# Varying a nanobody against tRNA pseudouridine synthase A

The surface this nanobody covers on tRNA pseudouridine synthase A, a bacterial enzyme, is mostly loop. A stretch near the middle of the chain lies beside a proline-rich tail, with a strand and a short helix at the edges.

Target sequence: MRTIKLILAYDGTAYAGFQRQPNGITIQQRLEEALRAVTGEPDLRIGAAAGRTDAGVHARGQVVHLRTYATIPIDRWPAALNGHLPDDIAVIGAEEAPPDFHARYWAREKRYRYTFCLSPYRLPMARLYSYHWHRPVDVDAMRRAAALLVGRHDFAAFRATGGSARTTVRTITRLTLTEEPPFLHLDVTADGFLYNMVRIIAGTLLEVGAGRRSLDRVAQALRHGRREDAGRTLPPHGLCLEEVVYGDGPSIPPWAAEAAPDVDLEP

Starting nanobody: EVQLVESGGGLVQAGGSLRLSCVASGIITDETLLAWYRQPPGNERDWVATIYQEATRYADSVKGRFTVSRDNAKNTLYLQMNSLEPEDTATYYCWDFDNAIWGQGTLVTVSS

Modelled complex:
């Protein structure tokens, strides 16, 4: 029995999210079909993914693990799997992992990027991978608002209904805005994320940049934890899972240690 | 449905030993990924040891002193703790990665 770590990239546009479900085609479903074809193991499933990206969300650095009896040399895994995957999903790396590796619970941090397209006119070639905004924004105001969100906070205001997490305290370790005109990139690094959290943060910061939300209102959202105090949820197509950071061994998110297990393992 | 119950904690002098048990209400096999964690007073929960099949892994702070094992017939995970130090004082929890559940914990106090 081997444990394999795979690194995935995918365009999420045509998919009903990462997690396998009965009502749509998902990234996990396509990956498991390819895995079964390559290994000849008809019941093979991935063990876990580092992040359960929602419908329409992209990835450049999603991580999964699986356990297999297959004897395929590790350097052959990407090419073998990619021959059975659609053009919008790719395995971009494969590693032998320790037997106890867990793609979710060994992850120390994840980085998501939300991309705005700041242009007076929409850009058709960027429409699937950025959120178009046609008015000027004050990026320095957005950076000041972002600074309020860095650190350990109760992010209850930045959670959509329907998530399965029982706790809402998370730690954002880095929140940066990078200008590459016509694009503005919001990078969020955290120990864990609530349902739609990055899309809500992106909407909140955009409202600040557009002069429609004060820094005091952002601070109020953190203090009171009410969803209506935060900005609107932006579309999923601007969001990409960029990177998952691992340490030397198992890590459980700090927020899961405050009570009985409260880990968001459900879609 | 699935529950984990730790036991075996208590007060022990530095240099002493304890054996912790974690009984699962469900079936444990060699393919069940299990771990011990600990939460020192006023601190975050820290990883201690993991077991999967014959493979074991230990945090540097306990390596050579602690041993994780299991008895699948009894659905029980064990942690043998030797050469205990005051810094080992914590509530010890077992963790099942597949079901994403914790036990209630068992307190270990190591006096100097």
């Amino acid at each position: 029995m081997r444990t394999i770590k795979l690194i995935l990239a995918y365009d999420g546009t045509a998919y009903a999210g990462f997690q396998r479900q009965p009502n749509g085609i998902t990234i996990q479903q396509r990956l498991e079909e390819a895995l079964r074809a390559v290994t000849g193991e008809p019941d093979l499933r991935i063990g876990a993914a580092a992040g359960r990206t929602d419908a329409g969300v992209h990835a450049r650095g999603q991580v999964v693990h699986l356990r297999t009896y297959a004897t395929i040399p590790i350097d052959r895994w990407p090419a073998a799997l990619n021959g059975h995957l659609p053009d919008d999903i790719a395995v971009i790396g494969a590693e032998e992992a320790p037997p106890d590796f867990h793609a979710r619970y060994w992850a120390r941090e994840k980085r998501y990027r939300y991309t705005f397209c700041l242009s007076p006119y929409r850009l058709p070639m960027a429409r699937l991978y950025s959120y178009h905004w046609h008015r000027p924004v004050d990026v320095d105001a957005m950076r000041r608002a972002a600074a309020l969100l860095v650190g350990r906070h109760d992010f209850a205001a930045f959670r959509a209904t329907g998530g399965s997490a029982r706790t809402t305290v998370r730690t954002i370790t880095r929140l940066t805005l990078t200008e590459e005109p016509p694009f503005l990139h919001l990078d969020v690094t955290a120990d864990g994320f609530l349902y739609n959290m990055v899309r809500i943060i992106a909407g909140t910061l955009l409202e600040v940049g557009a002069g429609r939300r004060s820094l005091d209102r952002v601070a109020q959202a953190l203090r009171h934890g009410r969803r209506e105090d935060a900005g609107r949820t932006l579309p999923p197509h601007g969001l990409c899972l960029e990177e998952v950071v691992y340490g030397d061994g198992p890590s459980i998110p700090p927020w899961a240690a405050e009570a009985a297990p409260d880990v968001d393992l459900e879609p | 449905e699935v529950q984990l119950v730790e036991s075996g904690g208590g007060l022990v002098q530095a240099g002493g030993s304890l054996r912790l048990s974690c009984v699962a209400s469900g079936i444990i096999t060699d393919e069940t990924l299990l771990a011990w964690y600990r939460q020192p007073p006023g601190n975050e929960r820290d990883w201690v040891a993991t077991i999967y099949q014959e493979a074991t892994r230990y945090a540097d702070s306990v390596k050579g002193r602690f041993t994780v094992s299991r008895d699948n017939a009894k659905n029980t995970l064990y942690l043998q703790m030797n050469s205990l130090e005051p810094e080992d004082t914590a509530t010890y929890y077992c963790w099942d990665f597949d079901n994403a559940i914790w036990g209630q914990g068992t307190l270990v106090t190591v006096s100097s």

Residues are numbered sequentially along each chain, not by an antibody scheme. All structures and binding effects here are computed, not measured. Each variant is compared with the baseline, the best design up to that point.

## 1. Binder positions 53 and 97

Is binding predicted to survive p.Gln53Tyr + p.Phe97Ile intact? No, it weakens. In the starting design, Gln53 in CDR2 grazes the target's Met1, while Phe97 in CDR3 rests against the target's His102 and Tyr105. The variant has no reliable modelled pose. Losing the aromatic ring may matter, but the substitutions cannot be judged separately.

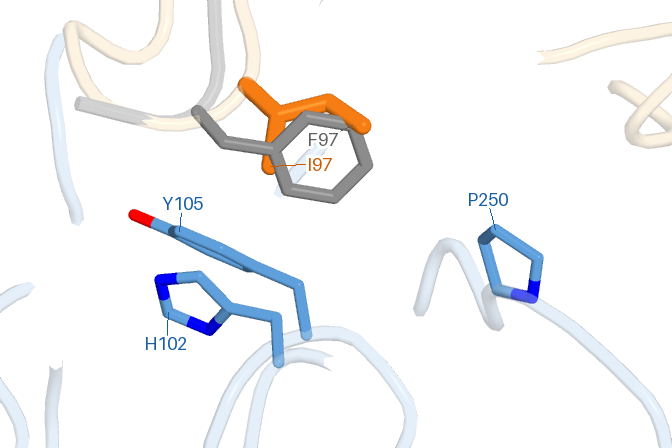
The p.Phe97Ile substitution near His102, Tyr105 and Pro250, with the old side chain gray, the new one orange and target residues blue. The close-ups each come from a single predicted structure, whose polar contacts are dashed; some don't hold up in repeat predictions, and the text doesn't count them.

## 2. Binder position 55

What is the expected effect of p.Ala55Tyr on binding? A large enhancement. Ala55 in CDR2 touches the target's Pro99, and tyrosine keeps that contact while reaching the target's Asp100. Aromatic rings pack well against proline, and this one probably covers surface that a methyl group leaves exposed. The variant becomes the baseline.

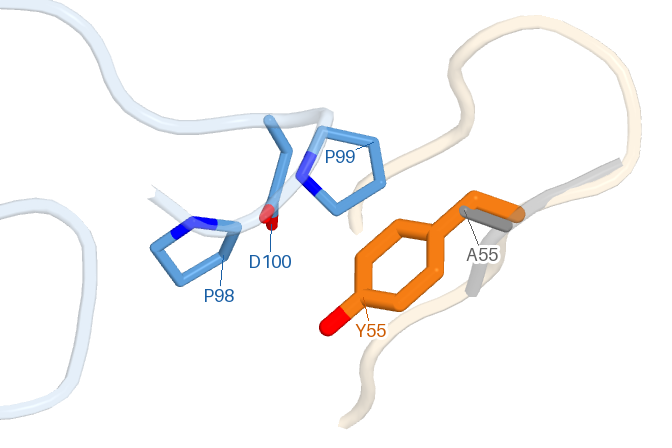
The p.Ala55Tyr substitution beside target Pro98, Pro99 and Asp100.

## 3. Binder position 95

Does predicted binding rise after p.Trp95Met? No, it falls. Trp95 in CDR3 lies against the target's Tyr105 and Pro261, whereas methionine retains only Tyr105. A slim, flexible chain seems unable to span the gap as the broad indole ring does.

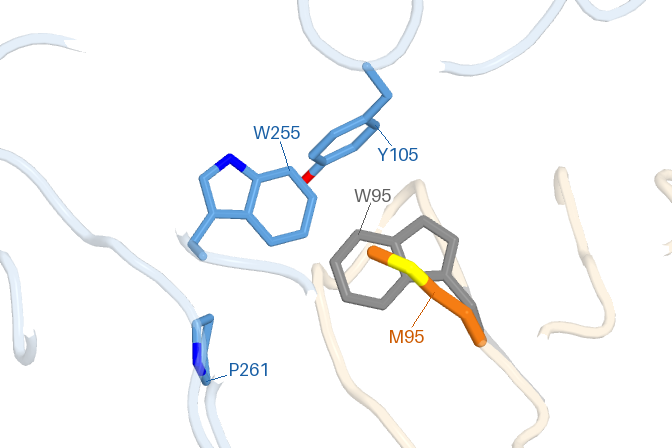
The p.Trp95Met substitution with target Tyr105, Trp255 and Pro261.

## 4. Binder position 97

If you tried p.Phe97Tyr, what would you anticipate for binding? The prediction is an improvement. The ring stays against the target's His102 and Tyr105 and trades Pro250 for Trp106. Elsewhere, binder Tyr37 gains a hydrogen bond to the backbone of target Ser251, and binder Arg57 picks up Pro250. The added hydroxyl may help the whole interface settle, and Tyr97 joins the baseline.

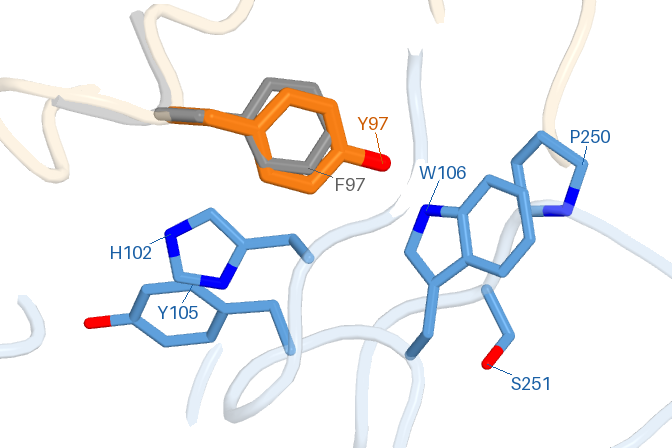
The p.Phe97Tyr substitution among target His102, Tyr105, Trp106, Pro250 and Ser251.

## 5. Binder position 97

Does p.Tyr97Ala disrupt the modelled association with the target? Yes, severely. Tyr97 nestles against the target's His102, Tyr105 and Trp106, and with alanine no dependable placement emerges. A methyl group presumably leaves a hollow among those rings.

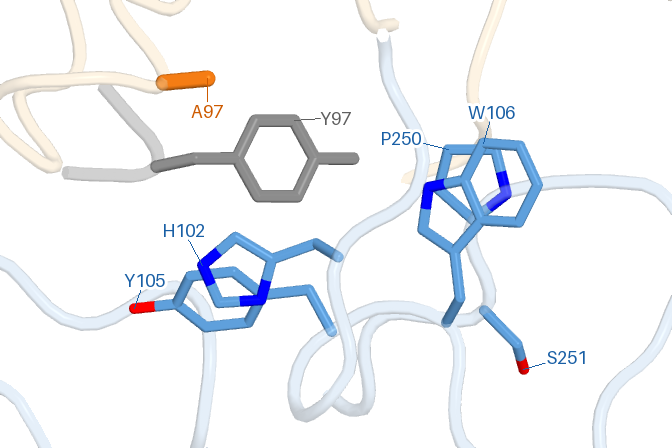
The p.Tyr97Ala substitution facing target His102, Tyr105 and Trp106.

## 6. Binder positions 57 and 97

Should p.Arg57Gln + p.Tyr97Gly be avoided? Yes, predicted binding drops sharply. Arg57 in CDR2 forms a salt bridge with the target's Asp100 and leans on Pro98 and Pro250. Glutamine lacks its charge, glycine removes the ring at 97, and the pose becomes uncertain. Either loss could be responsible.

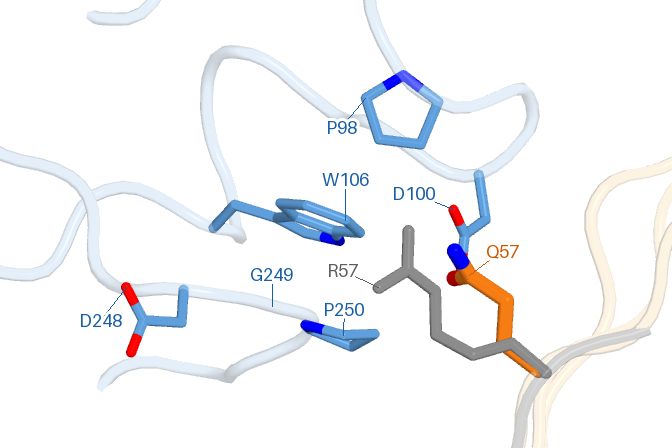
The p.Arg57Gln substitution, laid onto the baseline's pose, near target Pro98, Asp100 and Pro250.

## 7. Binder position 100

Does modelled binding come through p.Ala100Trp intact? No, it weakens greatly. The binder's Ala100 in CDR3 sits against the target's Tyr105 and Pro261. Tryptophan yields no convincing complex, perhaps because so large a side chain has no room there.

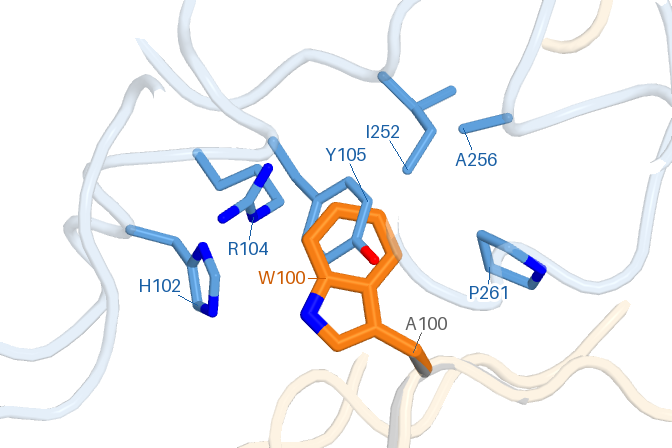
The p.Ala100Trp substitution, laid onto the baseline's pose, near target Tyr105, Ile252 and Pro261.

## 8. Binder position 97

In short, what is p.Tyr97Gly alone expected to do to binding? Diminish it greatly. Glycine has no side chain to offer the target's His102, Tyr105 and Trp106, and the binder's position is unresolved. This substitution is thus enough to explain variant 6, leaving the effect of Gln57 unknown.

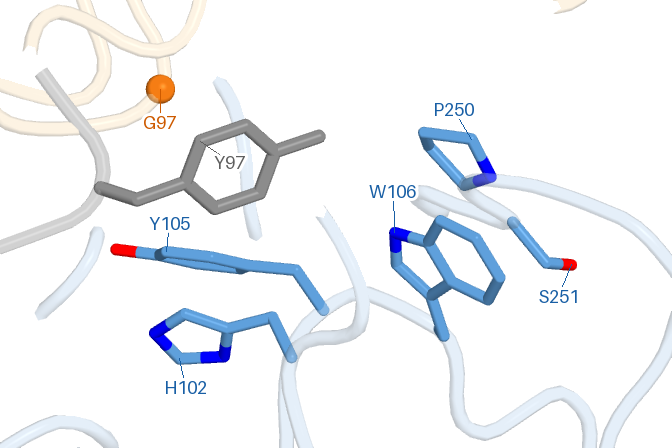
The p.Tyr97Gly substitution opposite target His102, Tyr105 and Trp106.

## 9. Binder positions 52 and 100

Does computed binding rise after p.Tyr52Trp + p.Ala100Leu? No, it falls steeply. Tyr52 in CDR2 contacts the target's Arg67 and Pro99, and binder Ala100 contacts the target's Tyr105 and Pro261. Both side chains grow, and no trustworthy pose results. Crowding is plausible at either site.

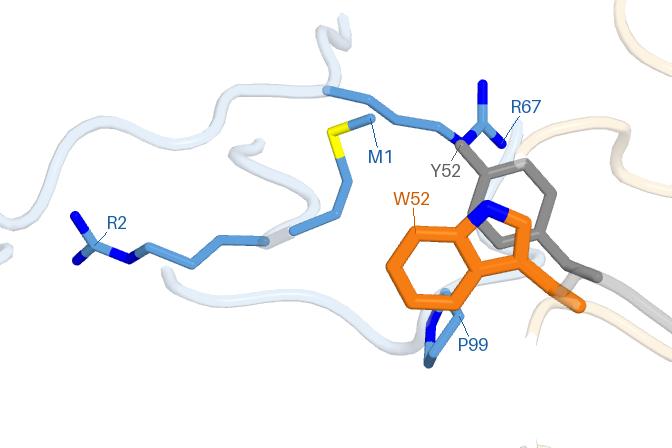
The p.Tyr52Trp substitution near target Met1, Arg67 and Pro99.

## 10. Binder positions 31 and 52

What would you anticipate for binding from p.Glu31Ser + p.Tyr52Ile? A predicted improvement. Glu31 in CDR1 only brushes the target's Met1 and Tyr69, and serine makes no lasting contact. Ile52 meets the target's Arg67 and Pro99, just as tyrosine does. These contacts do not explain the gain, and neither substitution can claim it alone. Both enter the baseline.

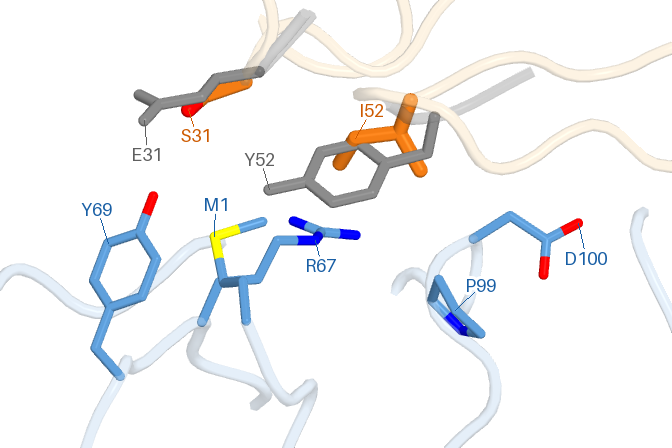
The p.Tyr52Ile and p.Glu31Ser substitutions with target Met1, Arg67, Tyr69 and Pro99.

## 11. Binder position 95

Is p.Trp95Ile predicted to disrupt association? Yes, badly. In this baseline Trp95 bridges the target's Tyr105 and Ile252, but isoleucine holds neither and the binder shifts. Binder Tyr37 loses its hydrogen bond to Ser251, binder Ala100 leaves Tyr105, and binder Trp102 leaves Ile252.

New contacts, from binder Ile52 to target Asp100 and binder Trp102 to target Glu258, evidently do not compensate. As with methionine, the missing ring is the likely cause.

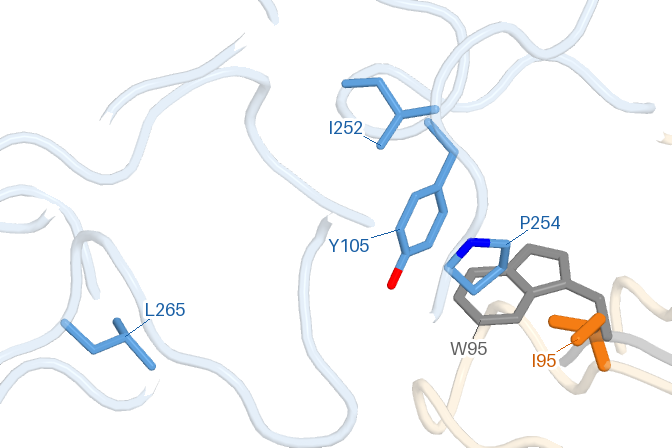
The p.Trp95Ile substitution beside target Tyr105, Ile252 and Pro254.

## 12. Binder positions 52 and 55

Should you steer clear of p.Ile52Leu + p.Tyr55Lys? Yes, expected binding drops a long way. Leu52 keeps the target's Arg67 but loses Pro99. Lys55 keeps Pro99 and hydrogen-bonds to the backbone of target Met1, but gives up Asp100.

Binder Thr50 gains a hydrogen bond to Asp100, while binder Leu33 and Arg57 lose the target's His102 and Pro250, respectively. The lost packing appears to outweigh the new bonds, though the blame cannot be divided.

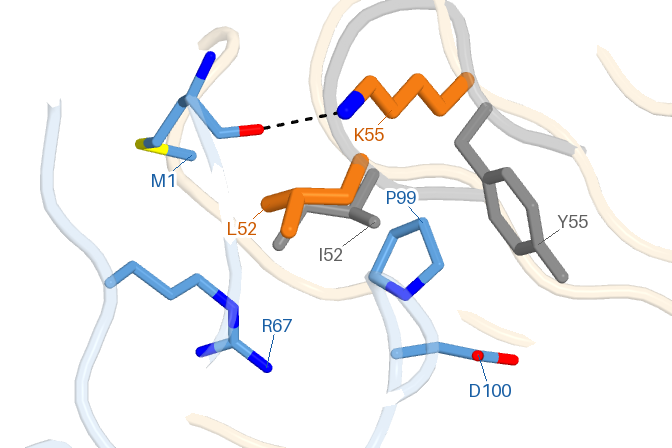
The p.Ile52Leu and p.Tyr55Lys substitutions around target Met1, Arg67, Pro99 and Asp100.

## 13. Binder position 101

Is binding predicted to survive p.Ile101Leu? Yes, essentially intact. Ile101 in CDR3 just skims the target's Pro261, and leucine has no persistent contact, so there is probably little to lose. The baseline keeps isoleucine.

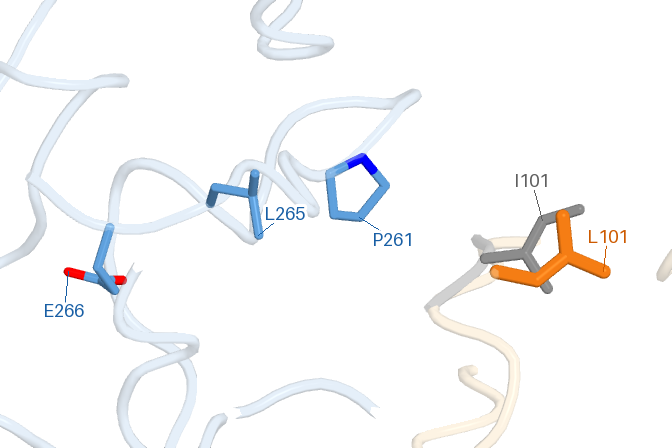
The p.Ile101Leu substitution near target Pro261, Leu265 and Glu266.

## 14. Binder position 57

How is p.Arg57Leu expected to affect binding? It should diminish it sharply. Arg57 pairs with the target's Asp100 and lies against Pro250, and the leucine variant cannot be placed with confidence. A shorter, uncharged side chain cannot form the salt bridge, which suggests that charge and reach matter here.

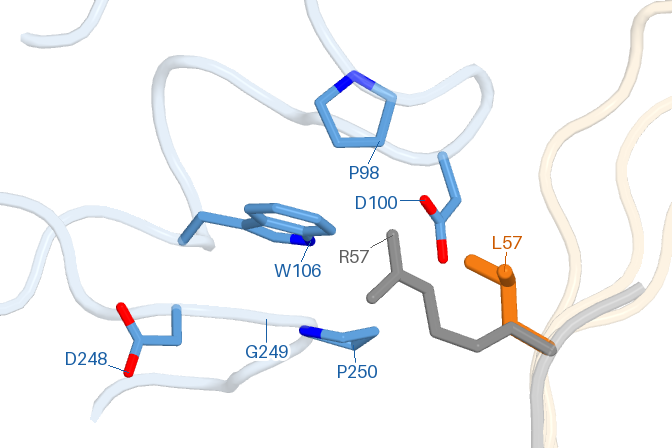
The p.Arg57Leu substitution, laid onto the baseline's pose, near target Asp100, Trp106 and Pro250.

## 15. Binder position 101

Does predicted binding rise after p.Ile101Lys? No, it stays about flat. The faint touch on the target's Pro261 disappears, and lysine finds no stable partner despite the acidic residues in the target's tail. This position seems peripheral, and the baseline is unchanged.

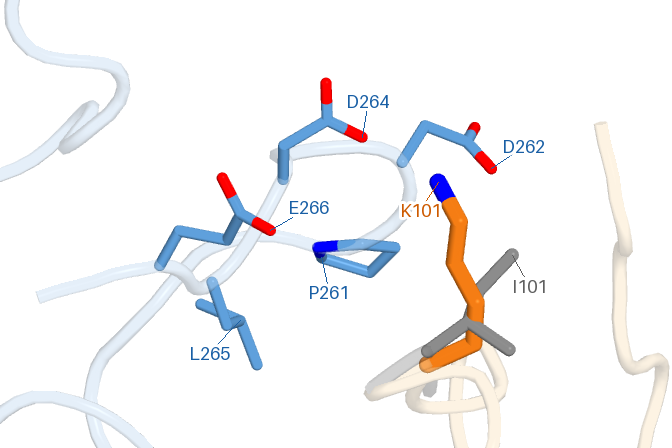
The p.Ile101Lys substitution with target Pro261, Asp262, Asp264 and Glu266.

## 16. Binder positions 50 and 97

If you tried p.Thr50Lys + p.Tyr97Met, what would you expect for binding? A steep predicted decline. Thr50 in CDR2 touches the target's Asp100. Tyr97 contacts the target's His102, Tyr105 and Trp106, and in this baseline also hydrogen-bonds to the Ser251 backbone. The variant has no credible pose. Methionine lacks both ring and hydroxyl, and lysine may be too long despite its complementary charge, so either could be at fault.

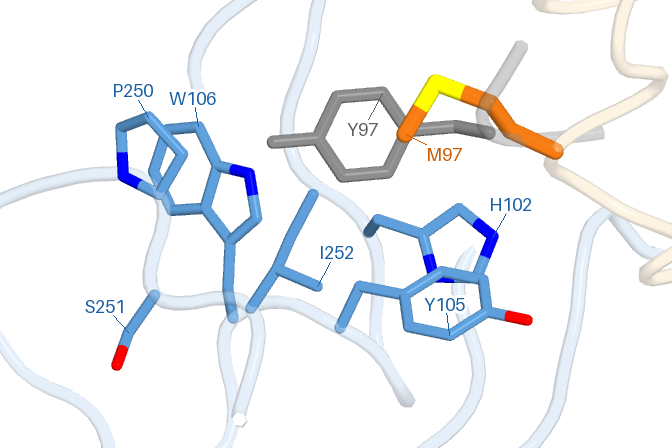
The p.Tyr97Met substitution among target His102, Tyr105, Trp106 and Ser251.

## 17. Binder positions 52 and 55

Does p.Ile52Asp + p.Tyr55Phe disrupt the computed association? Yes, heavily. Ile52 and Tyr55 together cover the target's Arg67, Pro99 and Asp100, and the variant's pose is undetermined. Aspartate could be repelled by Asp100, while phenylalanine drops a hydroxyl, but neither is tested alone.

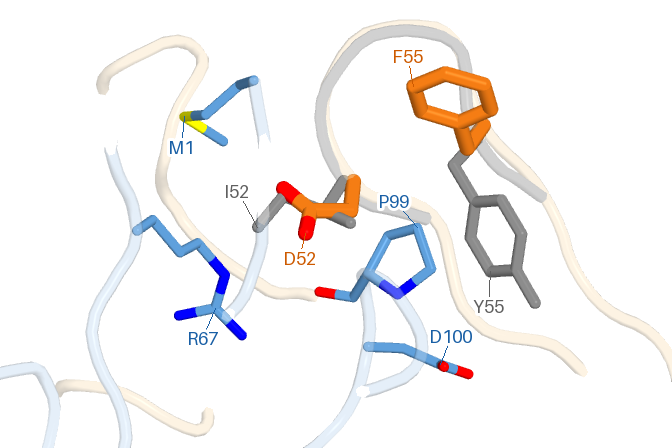
The p.Ile52Asp and p.Tyr55Phe substitutions, laid onto the baseline's pose, near target Arg67, Pro99 and Asp100.

## What this target wants

The best design is variant 10, carrying p.Glu31Ser + p.Tyr52Ile + p.Ala55Tyr + p.Phe97Tyr. It has a confidently modelled interface and is predicted to bind far better than the start.

Final nanobody: EVQLVESGGGLVQAGGSLRLSCVASGIITDSTLLAWYRQPPGNERDWVATIIQEYTRYADSVKGRFTVSRDNAKNTLYLQMNSLEPEDTATYYCWDYDNAIWGQGTLVTVSS

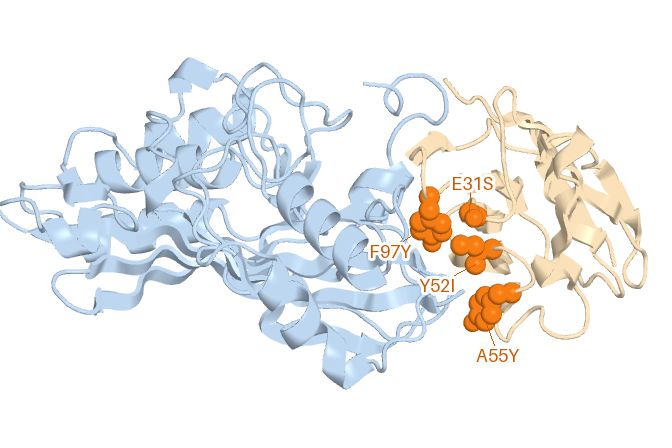
The final complex, with the target pale blue, the binder pale orange and side chains that differ from the start as orange spheres.

The predictions favor aromatic rings in CDR3: tryptophan at binder position 95 against the target's Tyr105 and Ile252, and tyrosine at 97 against His102, Tyr105 and Trp106. In CDR2 they favor tyrosine at 55 over the target's Pro99 and arginine at 57 paired with Asp100. Isoleucine suits 52, though its benefit is only seen together with Ser31.

The binder's framework residues Tyr37, Arg45, Trp47 and Trp102 hold the target's tail in the model, but are never varied. Binder position 101 tolerates leucine or lysine without gain.

The predictions argue against removing the rings at 95 or 97, putting leucine at 57, or replacing the binder's small Ala100 with tryptophan. They also counsel care in trading close packing for new polar contacts.